Mutations in an antibody Fv directed at a putative bacterial lipoprotein

A valine on a β-strand, with a glutamate and lysines nearby, gives this site a hydrophobic spot among charged side chains. The target is a putative periplasmic or secreted lipoprotein from bacteria, or possibly one domain of it, and the binder is an antibody Fv. All structures and effects on binding described here come from prediction, not from laboratory measurement.

Target sequence: MPKRYTSRELIKLAEEYGWELVSVKGDHHNFKHQESRFVVTIVHPQKDVPIGRAVNTVKKIKLEVK

Starting Fv: VH: QVQLQESGPGLVKPSETLSLTCTVSGGSIKYSYIYWGWIRQPPGKGLEWIGSINYSGRASYNPSLKSRVTISVDTSKNQFSLKMNSMTAADTAVYYCARETPIYDGYSGYYVSLFFAYWGQGTLVTVSS VL: QSALTQPPSVSGAPGQRVAISCTGSSANIGSITYVHWYQQLPRTAPKLLIYGSKYRPSGVPDRFSGSQSGTSASLVITGLQPEDEADYFCQSYYSGSGLHVFGTGTKVTVL

Folding the sequences together gives this model.
């Protein structure tokens, strides 16, 4: 079973992997990393991020998506 | 992680021009929606925003300082700079550079606020004869 | 133009609650839409504490909280700790004029 995440946990994970908050649009927190072409967007606050979104977001955060 | 470092002289004579540079590492200055600011703090006093600039050279300034301040950006060196003319003893302060993060209200295409997410350590500039 | 108004100082014993107000002048700057807060420990650079009036960056304890109503914002520290003794500044941005405005600053003393 994939781990379930809060938005705060996803943000902490993004920061641990070197992602930086570059803008906030409503509740959408947008992050960039020097080694990634992606923008990682985390809706915050959200107590229970849908599993599909969390799995995809974690893969991008960990730089496992090319 | 983004890091900012101020550099420049710590001592400036009255009437001369202050020149400071902020070097950005661990991130790029080229993002169009990111702003870069200068803030100062006289010893024992509060924070005063001096001005801000983006990668294209568009700047805004504190109206009380605008006549003697110029902020510039050099994207090839990942740096932005402050020049302040006609320095006096009242300009003695710690000078900080900082990166700003915008807040947009919905999807309007323009930001409604900005905050200073990352700060340099600051550099003391003393104006003394 | 005008600084945002903060009380010059507040104090509390360890474990207590303190609140710091931040108020804009309606004559010069209208309503405050977003207020940001910074903690400045002695002899250090300011550090972002609260952004967008209510969001905490990672690493900021949840005993710090922010809120806003009308032209006024508040920073609340619950469970006050000795390490919270610092200066606290609010800041806002006025999109019509492109100006950043800092608050006058509040010294928090832990008794």

Binder residues carry the prefix H: (heavy chain) or L: (light chain) and are numbered sequentially along each chain. Residues without a prefix belong to the target. Each trial is compared with the parent, the best design up to that point. The first parent is the starting Fv, which has no reliably predicted binding position.

Trial 1. This trial models H:tyrosine 31 to histidine in CDR-H1 and H:tyrosine 107 to tryptophan in CDR-H3, and the pair appears to leave binding about the same. Both positions stay aromatic, and neither design docks convincingly, so there are no contacts to compare. The parent is kept.

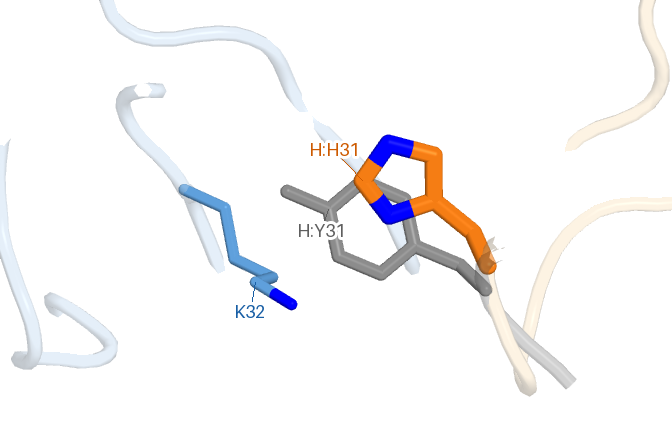
H:Tyr31 to histidine beside Lys32, with the old side chain gray, the new one orange and the target blue. In every panel, a dashed line is a polar contact in that particular model; the text goes by what most predictions agree on, which may be fewer bonds.

Trial 2. Put simply, H:glycine 27 to isoleucine in CDR-H1 with framework L:tyrosine 51 to asparagine is predicted to make the Fv hold the target less tightly. The docking remains uncertain, so contacts cannot explain the decline. Both mutations are dropped.

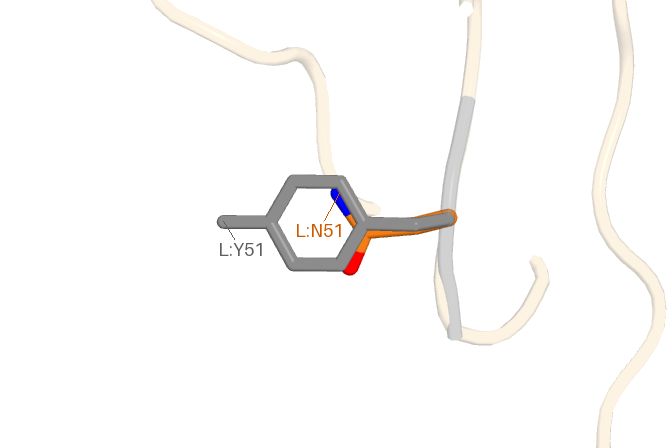
L:Tyr51 to asparagine, with the old binder laid onto the new pose and no target residue near enough to draw.

Trial 3. H:asparagine 54 to aspartate in CDR-H2 with H:phenylalanine 116 to methionine in CDR-H3 is classed as affinity-enhancing in the prediction. The Fv now takes up a defined position, yet neither new residue touches the target consistently. The benefit may be indirect, perhaps through loop shape, and cannot be assigned to either mutation. Both are carried forward.

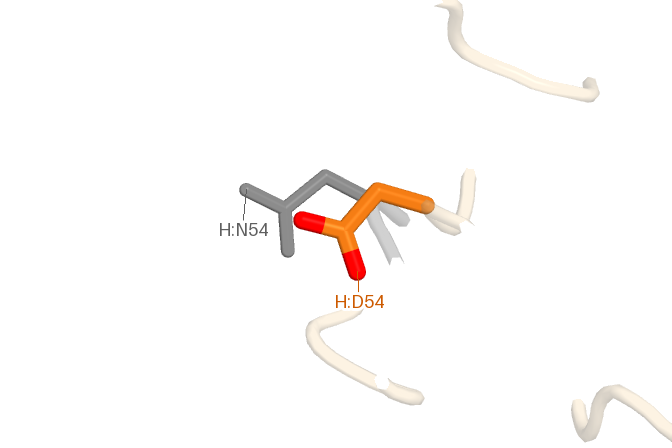
H:Asn54 to aspartate, with no target residue near enough to draw.

Trial 4. For the H:tyrosine 33 to glutamate variant, binding is expected to be far stronger than the parent's. The tyrosine in CDR-H1 has no stable contact, whereas the glutamate lies against Val22 and Lys32 and forms a salt bridge with the lysine. H:Tyr31 also gains packing and a hydrogen bond with Glu20, while L:Tyr51 leaves Leu21. The charge pair plausibly anchors the loop. This variant becomes the parent.

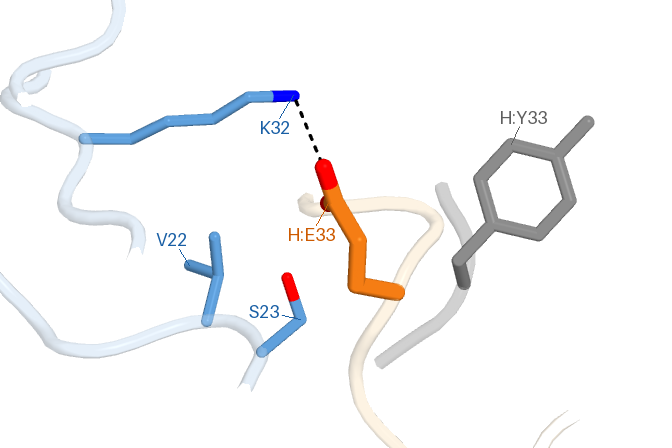
H:Tyr33 to glutamate near Val22, Ser23 and Lys32.

Trial 5. The computed outcome of H:isoleucine 34 to proline, L:tyrosine 55 to lysine and L:serine 58 to alanine is a large loss of binding. In the parent, H:Ile34 of CDR-H1 rests on Val22. In CDR-L2, L:Tyr55 lies against His29 and His44 and hydrogen-bonds to the His44 backbone, while L:Ser58 hydrogen-bonds to Glu15. The variant has no reliable docking, and any of the mutations could be responsible. The parent stands.

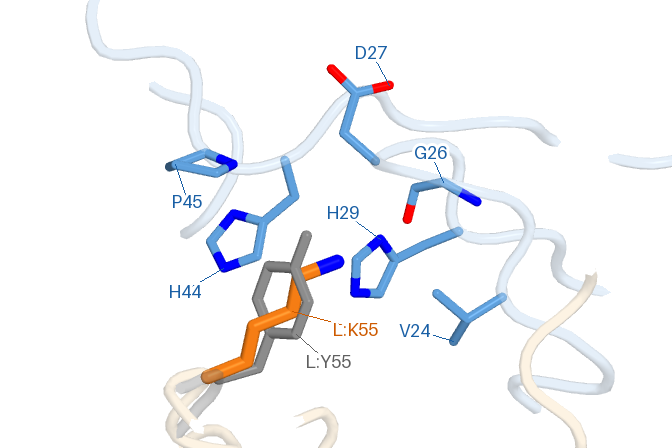
L:Tyr55 to lysine, with the variant laid onto the earlier pose near His29, His44 and Pro45.

Trial 6. Modeled together, H:glycine 27 to glutamine, H:isoleucine 103 to leucine and L:tyrosine 55 to phenylalanine appear to impair binding severely. In the parent, H:Gly27 grazes Glu20 and Gln34, and H:Ile103 of CDR-H3 sits on Val24. Phenylalanine lacks the hydroxyl with which L:Tyr55 can bond to the His44 backbone, but the variant's position is too uncertain to single out a cause. None is retained.

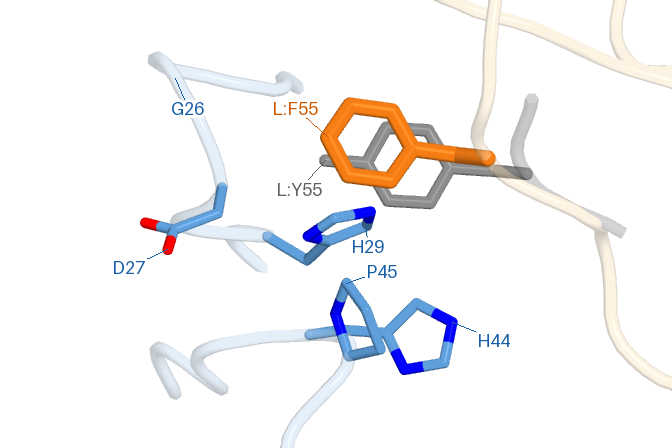
L:Tyr55 to phenylalanine near His29, His44 and Pro45.

Trial 7. In short, H:glycine 27 to tyrosine with L:serine 58 to lysine is predicted to loosen the Fv's grip greatly. The tyrosine only brushes Val22 and Gln34. The lysine rests against Glu15 without a salt bridge, and the serine's hydrogen bond is gone. H:Tyr31 loses Glu20 and H:Ser28 loses Gln34, suggesting that CDR-H1 is displaced. New contacts from H:Tyr118 to Glu20 and L:Tyr51 to Leu21 do not compensate, and the parent is kept.

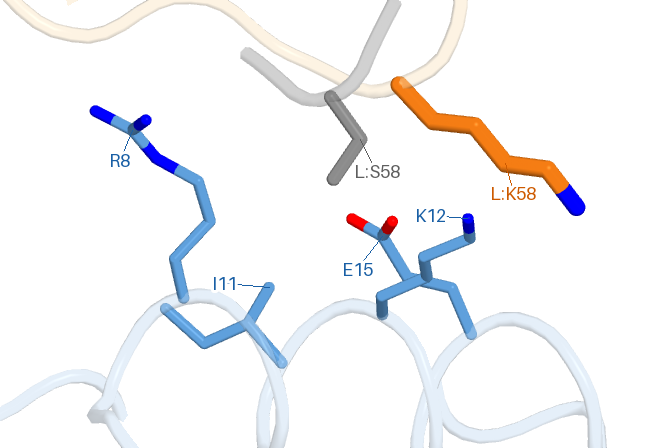
L:Ser58 to lysine beside Arg8, Ile11, Lys12 and Glu15.

Trial 8. L:tyrosine 55 to serine with L:serine 58 to tyrosine is computed to be strongly affinity-reducing. Serine at position 55 no longer holds either histidine. Tyrosine at 58 trades the Glu15 bond for packing and a hydrogen bond with Lys12. The L:Arg56 backbone bond to Arg8 and the H:Thr101 contact with Val22 also disappear. Ring and small hydroxyl do not seem interchangeable in this loop, and both mutations are dropped.

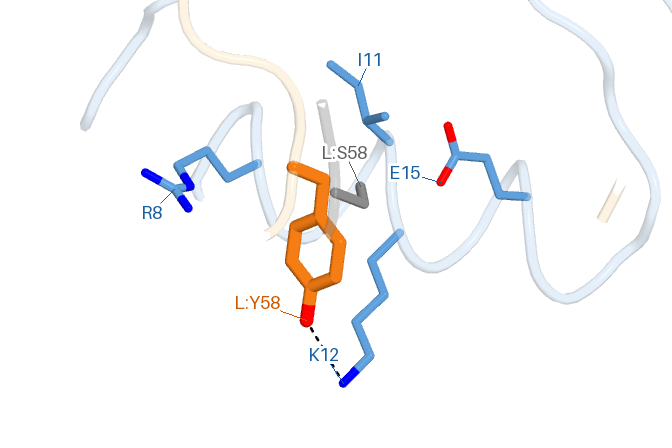
L:Ser58 to tyrosine beside Arg8, Ile11, Lys12 and Glu15.

Trial 9. With H:serine 28 to asparagine and H:glutamate 33 to methionine, binding is expected to be far weaker than the parent's. The asparagine keeps only a marginal contact with Gln34. Uncharged methionine cannot pair with Lys32 and scarcely reaches Val22, and H:Tyr31 loses its bonds to Glu20 and the Gln34 backbone. The missing salt bridge is a likely contributor, though this trial does not isolate it. The parent stands.

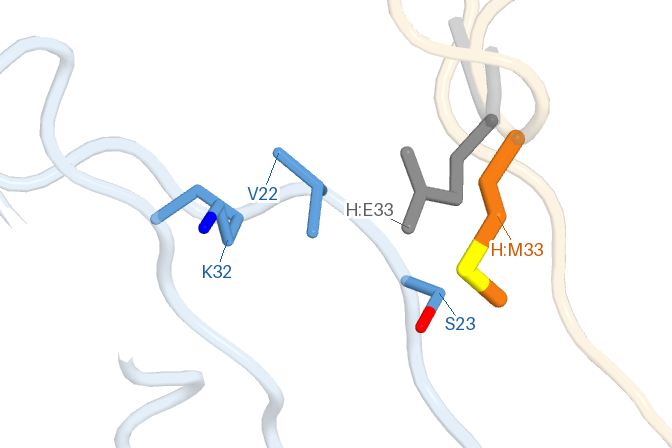
H:Glu33 to methionine near Val22, Ser23 and Lys32.

Trial 10. The predicted outcome of H:glycine 27 to valine with L:tyrosine 51 to isoleucine is a steep drop in binding. L:Tyr51 offers His29 both a ring and a hydrogen bond, neither of which isoleucine can supply, and the variant has no dependable docking. Every replacement of H:Gly27 so far accompanies a decline, but always alongside another mutation. The parent is kept.

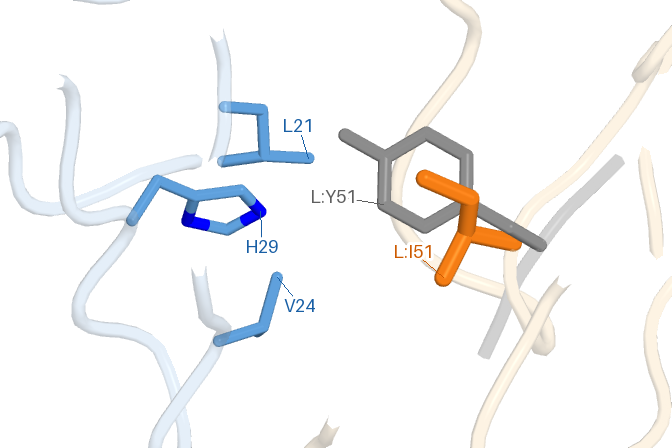
L:Tyr51 to isoleucine near Leu21, Val24 and His29.

Trial 11. The model here combines H:tyrosine 104 to threonine, H:phenylalanine 115 to methionine and L:tyrosine 55 to phenylalanine, which appear to impair binding greatly. The threonine keeps the backbone bond to Val24 and adds one to Gly26, but gives up packing on Ser23 and Lys25. Position 115 touches Leu21 and Val24 only lightly with either residue. L:Phe55 lies against His44 and Pro45, losing His29 and the hydrogen bond, and L:Arg56 loses its bond to Arg8. The cost may be shared between the chains, and none is retained.

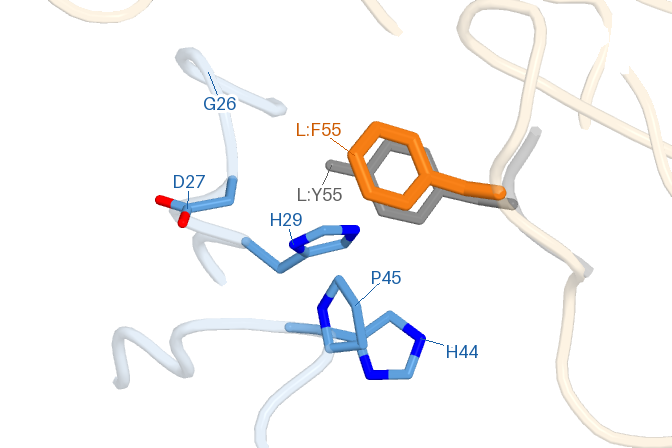
L:Tyr55 to phenylalanine beside His29, His44 and Pro45.

Trial 12. Put simply, H:tyrosine 31 to leucine, H:arginine 99 to serine and H:threonine 101 to proline are predicted to make the Fv bind far less tightly. H:Tyr31 packs against Glu20, Val22 and Lys32 and bonds to Glu20 and the Gln34 backbone, whereas leucine just grazes Lys32. Serine loses the arginine's salt bridge to Glu20 and its bond to the Leu21 backbone. Proline keeps Val22 but not Leu21, and the H:Glu33 salt bridge also breaks. New contacts from H:Phe115 and H:Tyr118 apparently cannot replace this polar network. The parent stands.

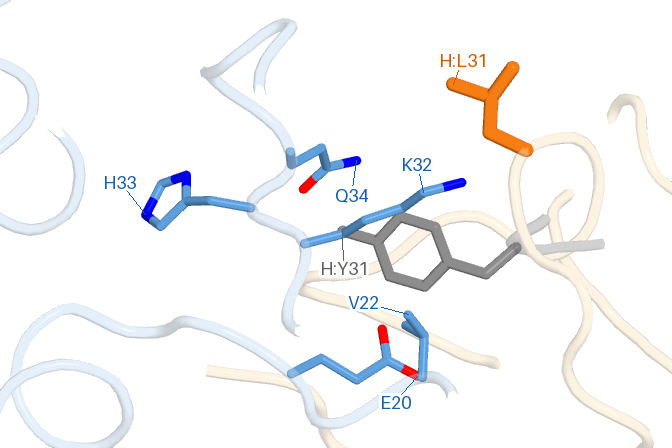
H:Tyr31 to leucine among Glu20, Val22, Lys32, His33 and Gln34.

Trial 13. The set of H:tyrosine 31 to tryptophan, H:arginine 99 to aspartate and H:proline 102 to histidine is predicted to be strongly affinity-reducing. In the parent, H:Pro102 rests on Ser23 and pairs backbone to backbone with Val24. The variant cannot be placed reliably, so causes are speculative, but aspartate would face Glu20 with a like charge and tryptophan lacks the tyrosine hydroxyl. The mutations are dropped.

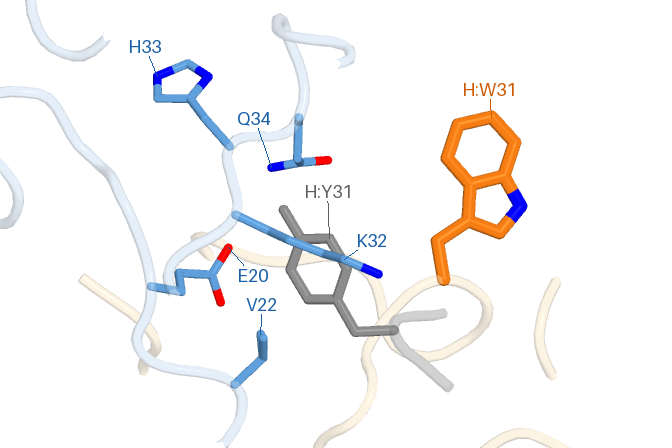
H:Tyr31 to tryptophan, with the variant laid onto the earlier pose near Glu20, Val22 and Lys32.

Trial 14. For H:glutamate 33 to arginine, binding is expected to be much weaker than the parent's. The Lys32 salt bridge and Val22 packing vanish, and the arginine brings its positive charge close to Lys25. H:Ser28 and H:Tyr31 both lose their hold on Gln34. Together with the tyrosine and methionine results, this single mutation points to a need for negative charge here. H:Glu33 stays.

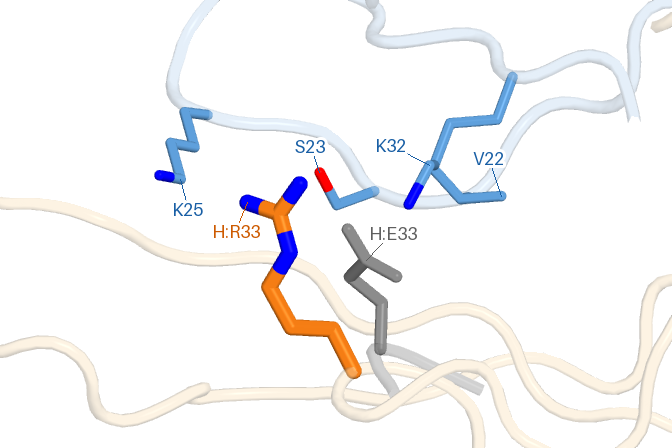
H:Glu33 to arginine near Val22, Ser23, Lys25 and Lys32.

Trial 15. The computed result of H:isoleucine 34 to methionine is a large loss of binding. Methionine still rests on Val22, so the local contact does not explain it. However, H:Val2 loses Glu20, H:Ser28 loses Gln34 and H:Tyr31 loses its Glu20 bond, while L:Tyr51 returns to Leu21. The branched isoleucine may hold CDR-H1 in shape better than a flexible chain does. The parent is kept.

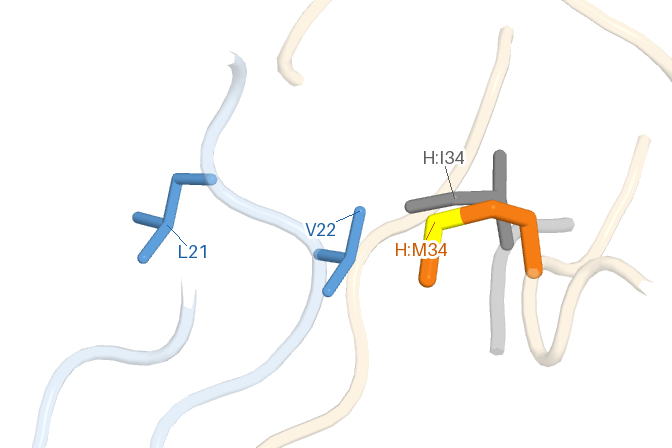
H:Ile34 to methionine beside Leu21 and Val22.

Trial 16. This trial models H:isoleucine 103 to alanine, which appears to impair binding greatly. Isoleucine lies against Val24, whereas alanine hardly reaches it. The bonds from H:Tyr31 to Glu20 and from L:Arg56 to Arg8 are also lost, suggesting that hydrophobic bulk here helps seat both chains. H:Ile103 stays.

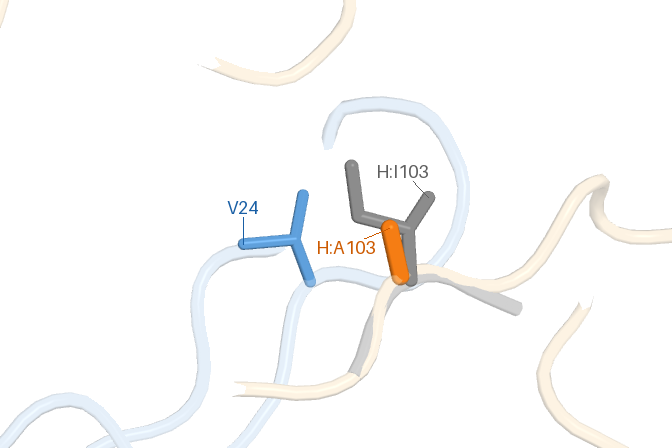
H:Ile103 to alanine beside Val24.

Trial 17. In short, H:threonine 101 to valine, H:tyrosine 104 to leucine and H:glycine 106 to proline are predicted to make the Fv bind more tightly. Valine, a nonpolar match for threonine's shape, keeps Leu21 and Val22 and adds Ser23. Leucine gives up Ser23 but retains Lys25 and the backbone bond to Val24. Proline brushes Lys25 and Gly26, where glycine has no stable contact, and may stiffen CDR-H3. The H:Ser28 backbone gains a bond to Glu20, while H:Arg99 loses its bond to the Leu21 backbone. No mutation can be credited alone, and all are carried forward.

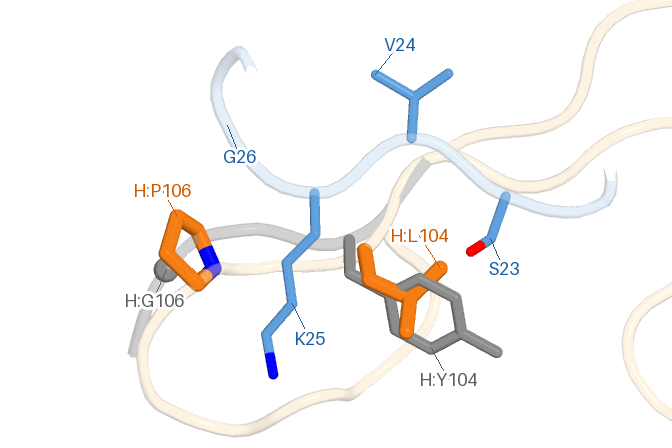
H:Tyr104 to leucine and H:Gly106 to proline along Ser23, Val24, Lys25 and Gly26.

The trial 17 design is the best overall, with a confidently modeled interface and far stronger predicted binding than the starting Fv. It carries H:Glu33, H:Asp54, H:Val101, H:Leu104, H:Pro106 and H:Met116.

Final Fv: VH: QVQLQESGPGLVKPSETLSLTCTVSGGSIKYSEIYWGWIRQPPGKGLEWIGSIDYSGRASYNPSLKSRVTISVDTSKNQFSLKMNSMTAADTAVYYCAREVPILDPYSGYYVSLFMAYWGQGTLVTVSS VL: QSALTQPPSVSGAPGQRVAISCTGSSANIGSITYVHWYQQLPRTAPKLLIYGSKYRPSGVPDRFSGSQSGTSASLVITGLQPEDEADYFCQSYYSGSGLHVFGTGTKVTVL

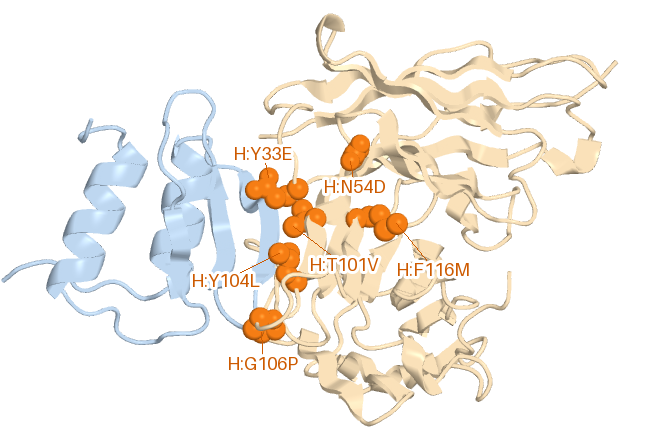
The final complex, with the target pale blue, the binder pale orange and side chains that differ from the start as orange spheres.

The predictions favor a binder that covers the strand from Glu20 to Lys25 and matches the charges around it. The clearest preferences, each supported by a single mutation, are glutamate at H:33 opposite Lys32, isoleucine at H:34 on Val22, and hydrophobic bulk at H:103 near Val24. Arginine at H:99 pairs with Glu20, and tyrosine at H:31 links Glu20, Val22, Lys32 and Gln34. CDR-H3 follows the strand with nonpolar residues at H:101, H:102 and H:104, and the latter two bond backbone to backbone with Val24. On the light chain, the predictions favor tyrosines at L:51 and L:55 against the His29 and His44 patch and serine at L:58 for Glu15, although these change only in combination with other positions. They disfavor a positive or neutral residue at H:33, a flexible chain at H:34, a small one at H:103 and, less certainly, any side chain in place of H:Gly27.